The surface this binder covered was a largely helical stretch in the C-terminal part of HxsD, a His-Xaa-Ser system protein from Bradyrhizobium. A 79-residue minibinder lay against it, making contact through two helices, part of a sheet and several loops.

Target sequence: MSIGVSGRPAPESDCANQLIEIDTTLHPVSAVQRTCYAVAGMAVFEISREADCLSLRVTPREGQRLDDVLDRLKTSLIDFTLREEIEARTQGLRELIWQTAFAEVRGRGL

Starting binder: EIFEDVLKQYGVVYEKVTKNGYKIILVEDEGEFFIYVLDKNGNVVLFFDLYEQIKNFSPKEKKKVIKAVIKVIIKILEQ

Here is the predicted structure of the unmutated complex.
Amino acid sequence: MSIGVSGRPAPESDCANQLIEIDTTLHPVSAVQRTCYAVAGMAVFEISREADCLSLRVTPREGQRLDDVLDRLKTSLIDFTLREEIEARTQGLRELIWQTAFAEVRGRGL
Amino acid sequence: EIFEDVLKQYGVVYEKVTKNGYKIILVEDEGEFFIYVLDKNGNVVLFFDLYEQIKNFSPKEKKKVIKAVIKVIIKILEQ
């Protein structure tokens, strides 16, 4: 009986996924969800909640590199977190800007 | 700094620096337009996503309204 067989590991899958944990005290769940939708063209995301964290399993779609997906995810998460913070404290101002701008486009100086 | 990395993921369509140093940045991503406003220190002080207001406008009317929004922002920032 031969025992001296090759011990070479199988090649890594190009479709390998990664589990990441996101601290929801730093990144609201809504920002994480918006990030996943924005990046959905690059990867499939599975979200599960564990205490004060979200666990996000990231599976790159065919032709996508995991590193590229993670870089885009990180940048987008910062962006959507920032957007939510700013939106929450500027609602009245944004409504005023919109109403004024729309009135001007319609040609009403009222 | 960190916000510049965020902007790299979008198509910057328009930038304007107001007389008093605010920067207004219009970006486009997959047919959606949104506006960031930065103060003199580079902090984002306004974010404006107009999607729900203009999604049913023609491309020409979208551009017209977005330009009007930017003019109003400038007017407010410079008063």

All structures and outcomes here were computed rather than measured, so real binding may differ. Each trial was built on and compared with the baseline, meaning the best design up to that point.

Trial 1 was Y36→F in binder strand 3, where the tyrosine hydrogen-bonded to target D79 and R83. In the prediction, the variant looked like a worse binder than the baseline. Phenylalanine made no lasting contact, and binder Q9 also let go of target R72 and S76. Only a hydroxyl had been removed, so its hydrogen bonds probably mattered.

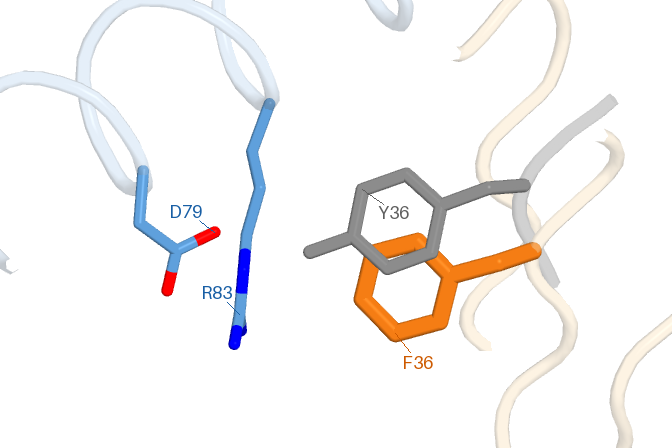
Y36→F, with the old side chain in gray, the new one in orange and target D79 and R83 in blue. In every panel, a dashed line is a polar contact in that particular model; the text follows the consensus of the predictions, so the two can differ.

Trial 2 was V6→N + Q9→E in helix 1. V6 rested on target T75 and D79, while Q9 hydrogen-bonded to target R72 and S76 and lay against R72 and T75. Predicted affinity declined from the baseline. N6 only grazed D79, E9 held nothing, and binder Y36 lost its bond to D79. Either swap could have been responsible.

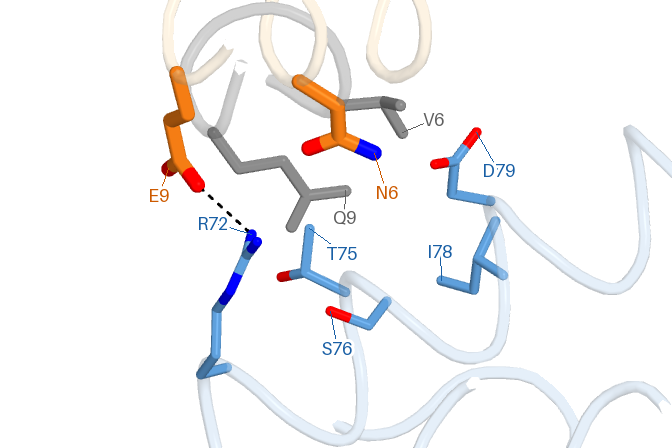
V6→N + Q9→E beside target R72, T75, S76, I78 and D79.

Trial 3, Y36→G, removed the whole side chain that bonded to target D79 and R83. With this swap, the binder was expected to bind worse. Glycine made no stable contact, and binder V44 shifted from target L82 to I86. As with phenylalanine, the missing hydrogen bonds were a likely cause.

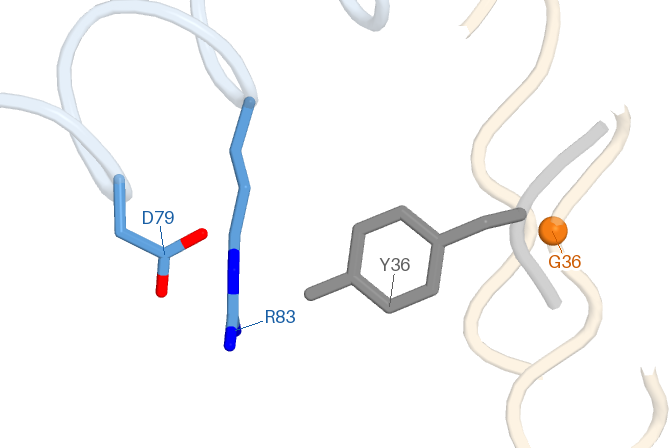
Y36→G beside target D79 and R83.

Trial 4 was Q9→E alone, at the glutamine touching target R72, T75 and S76. The predicted outcome was a loss of affinity. Glutamate kept none of those contacts and formed no salt bridge with R72. A negative charge is costly to strip of water, which may have kept it off this patch.

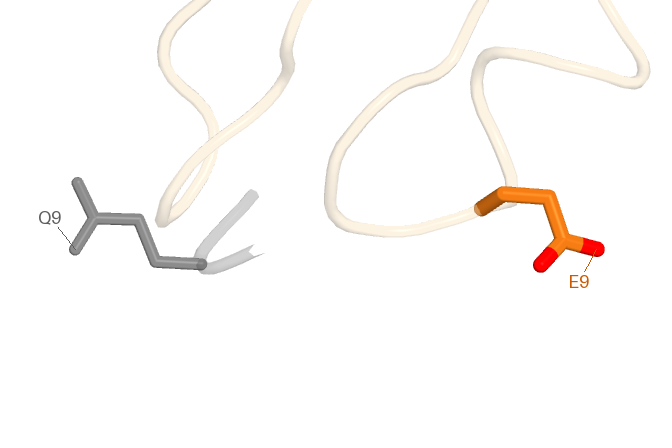
Q9→E with the old binder laid onto the new pose and no target residue near enough to draw.

Trial 5, Y10→H + F57→Y, changed two loop residues. Y10 hydrogen-bonded to target D79 and R83, and F57 leaned on target F102. The modelled variant looked like a weaker binder than the baseline. H10 bonded only to D79, and Y57 merely brushed target W98 and F102. Histidine may have been too short to bridge both partners, though neither swap was tested alone.

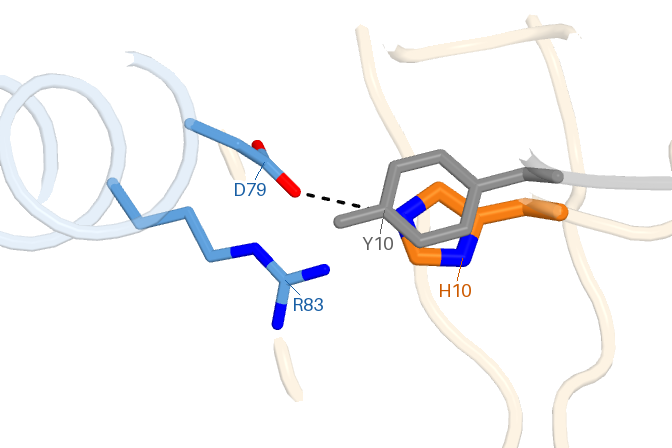
Y10→H beside target D79 and R83.

Trial 6 was V6→I, at the helix 1 valine lying on target T75 and D79. Computed affinity improved on the baseline, and the swap was carried forward. Isoleucine touched the same residues, so the contacts alone did not explain the gain. Its extra carbon perhaps filled the space more snugly.

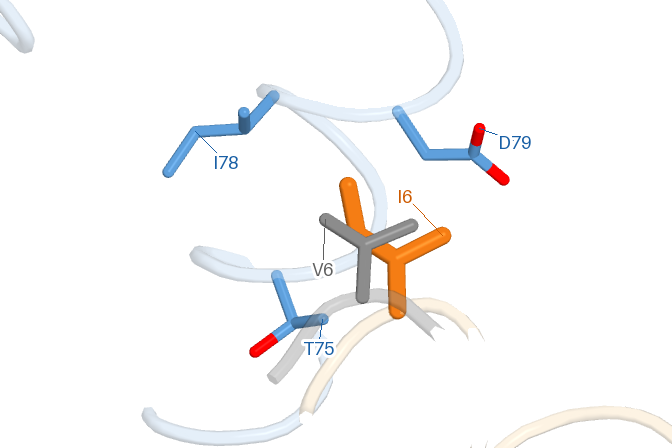
V6→I beside target T75, I78 and D79.

Trial 7 was Y36→F + F47→W. In the new baseline Y36 bonded to target D79, and F47 in strand 4 sat against target R83, I86 and E87. With both swaps made, the binder was expected to bind far worse. F36 had no steady partner, W47 lost I86, and binder Q9 and Y10 lost hydrogen bonds too. The disturbance seemed to spread through the neighbouring polar contacts.

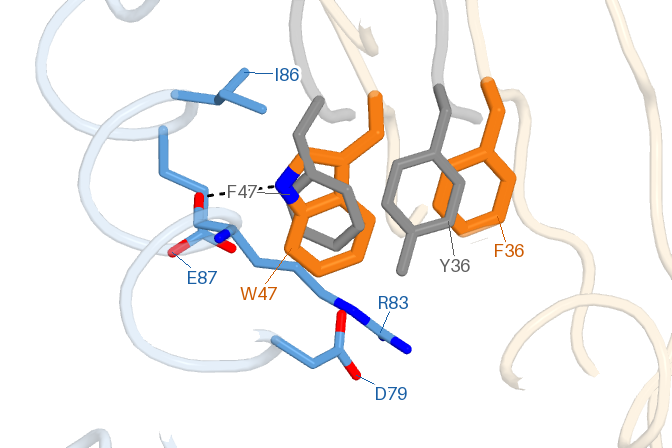
Y36→F + F47→W beside target D79, R83, I86 and E87.

Trial 8 isolated F47→W, at the ring covering target R83, I86 and E87. The prediction was a loss of affinity, though a smaller one than for the pair. Tryptophan kept R83 and E87 but again missed I86, suggesting that the bulkier ring could not settle onto the hydrophobic part of the site.

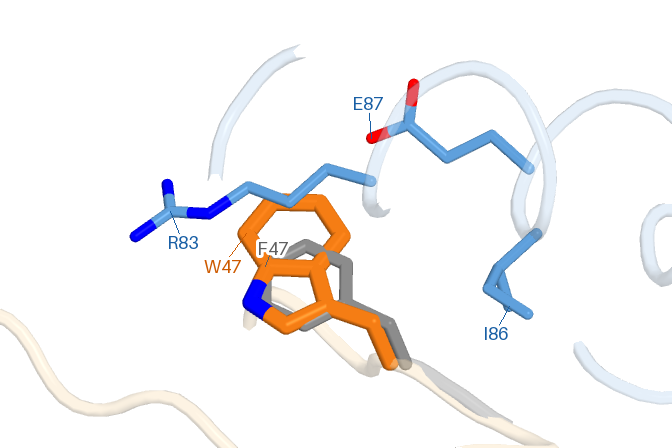
F47→W beside target R83, I86 and E87.

Trial 9, I6→Q, replaced the isoleucine on target T75 and D79. This variant looked like a poorer binder than the baseline in the model. Glutamine touched T75 and target I78, while binder I2 lost I78 and binder Q9 lost its bond to target S76. A longer, polar chain probably fitted less well than a compact hydrophobic one.

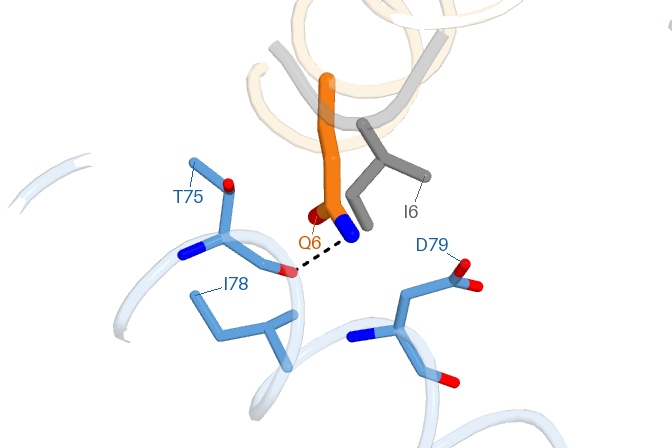
I6→Q beside target T75, I78 and D79.

Trial 10 was F34→D in strand 3, where the ring lay against target R83. Predicted affinity fell below the baseline, even though aspartate formed a salt bridge with R83. The charge pair apparently did not repay the loss of the ring, which can shield an arginine and support its own sheet.

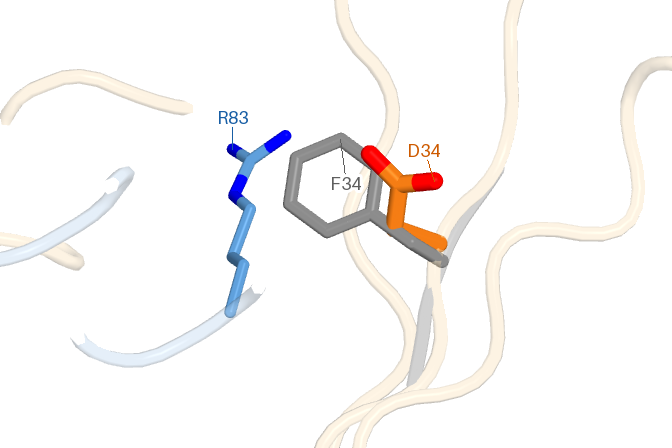
F34→D beside target R83.

Trial 11, F34→I, put an aliphatic chain in place of that same ring next to target R83. Given this swap, binding was expected to be far worse. Isoleucine hardly reached R83. Together with the aspartate result, this suggested that the position needed a flat aromatic face, and that hydrophobicity alone was not enough.

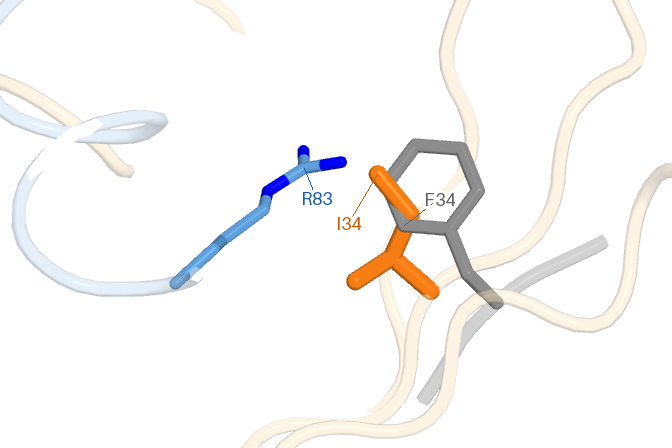
F34→I beside target R83.

Trial 12 was K64→Y in helix 2, where the lysine touched target V105. The predicted outcome was essentially no change in affinity, so the baseline stayed. Y64 and binder E61 met target L110, while binder F57 left target F102. The gains and losses may have cancelled.

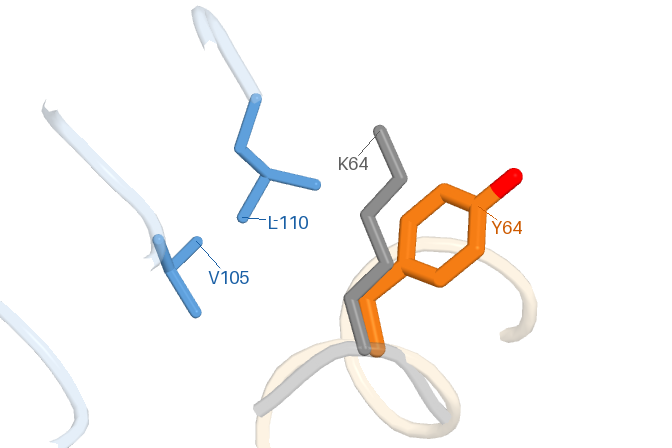
K64→Y beside target V105 and L110.

Trial 13 was D5→T + I6→Y in helix 1. D5 only skimmed target T75, and I6 rested on T75 and target D79. The computed variant looked like a worse binder than the baseline. T5 made no lasting contact, whereas Y6 lay across target T75, S76 and D79 and hydrogen-bonded to D79. However, binder I2, Q9 and V44 each lost a contact, so the large ring may have displaced its neighbours, although D5→T could also have contributed.

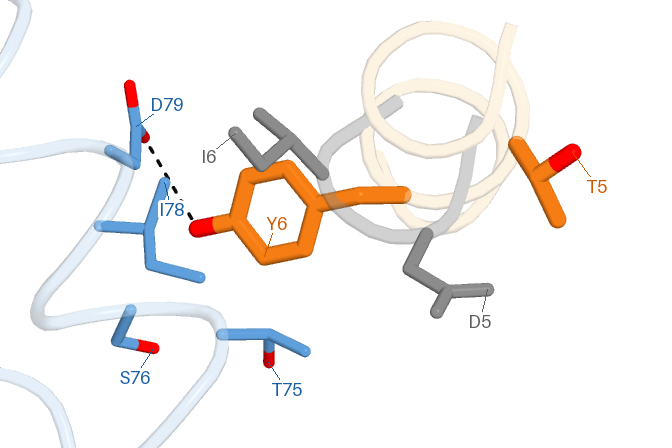
D5→T + I6→Y beside target T75, S76, I78 and D79.

Trial 14 was Q9→L + F48→M. Q9 bonded to target R72 and S76 and touched T75, while F48 in strand 4 sat on target R94 and I97. Predicted affinity rose above the baseline, and both swaps were kept alongside I6. Leucine gave up the hydrogen bonds but stayed against R72 and T75, and methionine held its old partners while adding target W98. Leucine's preference for helices or methionine's flexibility could have helped, but the trial did not separate them.

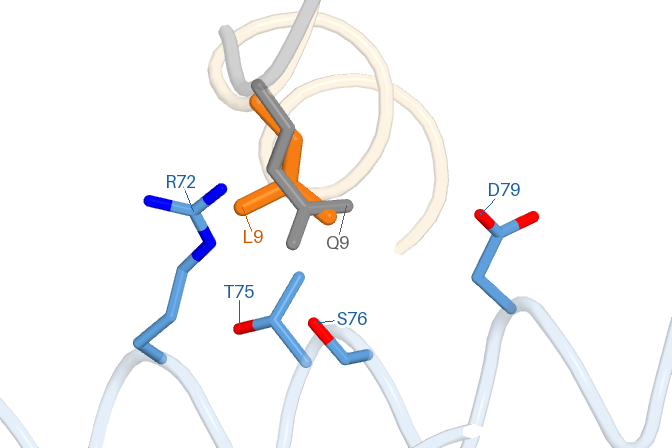
Q9→L beside target R72, T75, S76 and D79.

Trial 15 was K64→I + K75→R in helix 2. Binder K64 now just grazed target V105, and binder K75 had no regular partner. With these swaps, the binder was expected to bind about equally well, and neither was kept. I64 settled on V105 and R75 formed a salt bridge with target E104, but binder V69 lost target A101, possibly offsetting any benefit.

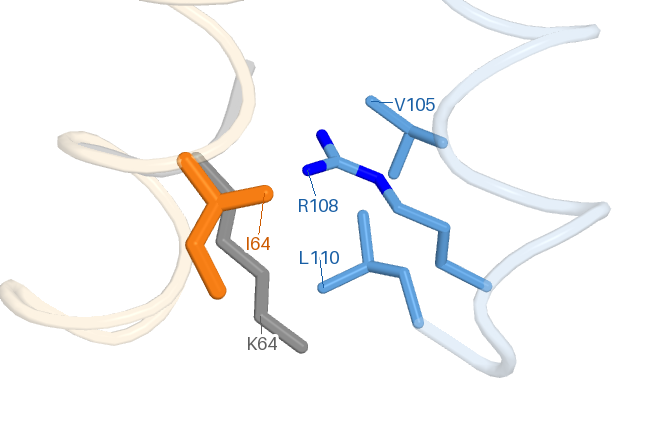
K64→I beside target V105, R108 and L110.

Trial 16 was K71→R, at a helix 2 lysine close to the like charge of target R108. The prediction was no real change in affinity, leaving the baseline in place. Arginine paired with target E104, and binder V69 again lost target A101. Salt bridges open to water often add little, which may have applied here.

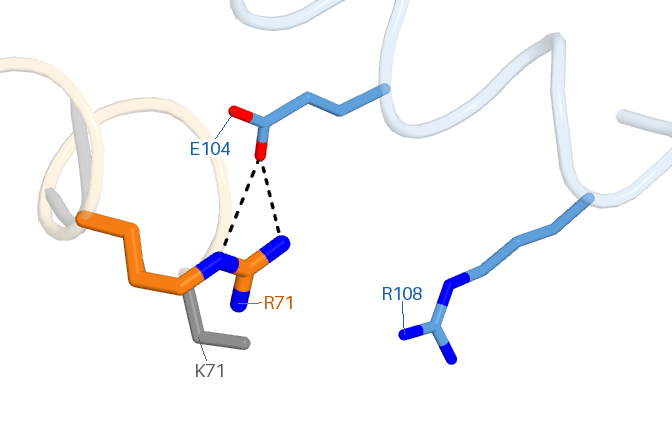
K71→R beside target E104 and R108.

Trial 17 was I6→A + Y36→P. Both old residues met target D79, I6 by packing and Y36 by a hydrogen bond. In the model, the variant looked like a far worse binder than the baseline. Alanine only brushed target T75, proline held no contact, and binder F47 lost target E87. Proline lacks a backbone NH and may also have distorted strand 3, but its share of the loss was not isolated.

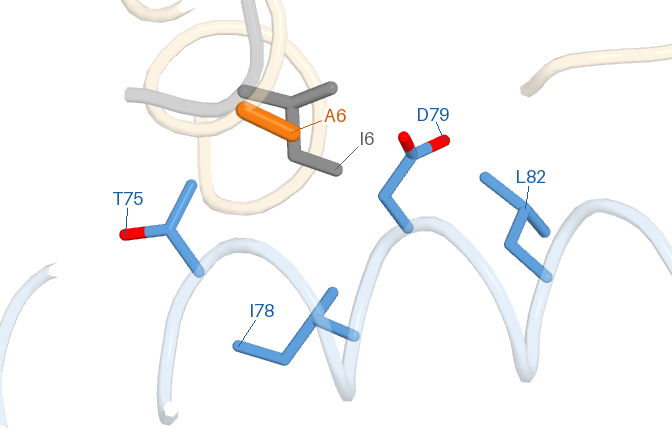
I6→A beside target T75, I78, D79 and L82.

Trial 18 was K64→I alone, at the lysine that lightly touched target V105. Computed affinity stayed about level with the baseline, and the swap was dropped. Isoleucine lay against V105 and target R108, and binder E61 reached target L110, while binder V69 lost target A101. As with tyrosine, new contacts at this end seemed to bring no net benefit.

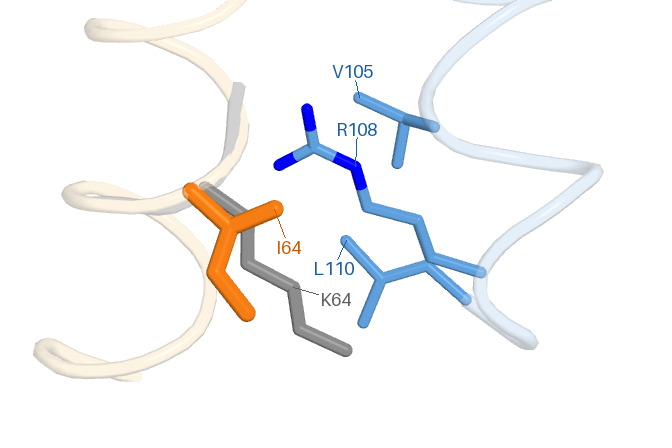
K64→I beside target V105, R108 and L110.

The best design overall came from trial 14 and carried V6→I + Q9→L + F48→M. It was predicted to bind far better than the start, with a confidently modelled interface.

Final binder: EIFEDILKLYGVVYEKVTKNGYKIILVEDEGEFFIYVLDKNGNVVLFMDLYEQIKNFSPKEKKKVIKAVIKVIIKILEQ

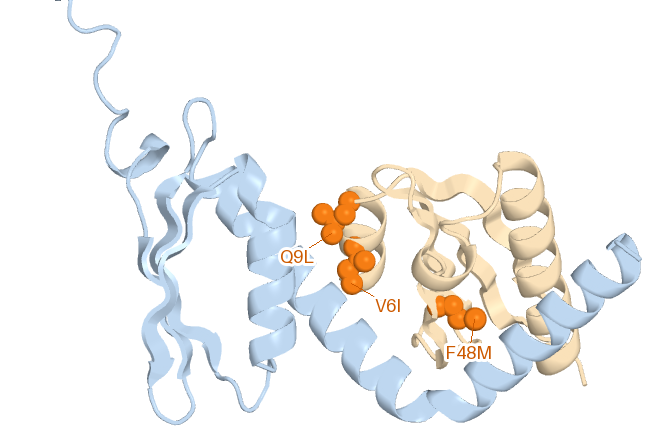
The whole final complex, with the target in pale blue, the binder in pale orange and the side chains changed from the start as orange spheres.

For this target, the predictions favored tyrosines at binder positions 10 and 36, hydrogen-bonding into the patch formed by target D79 and R83, with the clearest evidence at 36. Phenylalanine was preferred at binder 47, where it reached target I86, and at 34, although F34 was not among the final design's steady contacts. In helix 1 they favored isoleucine at 6, against target D79. Leucine at binder 9, on target R72 and T75, was favored as a pair with methionine at 48, on target R94, I97 and W98.

The target's hydrophobic run of L93, I97, W98, A101, F102 and V105 was covered by mostly nonpolar binder residues, including L50, I54, F57, V65, A68, V69, V72, I73 and I76, none of which was varied alone. The predictions argued against removing the hydroxyl at binder 36 or the ring at 34, and against tryptophan at 47, glutamate at 9 or a polar side chain at 6. Extra packing at 64 and salt bridges from 71 or 75 to target E104 were tolerated but brought no predicted gain.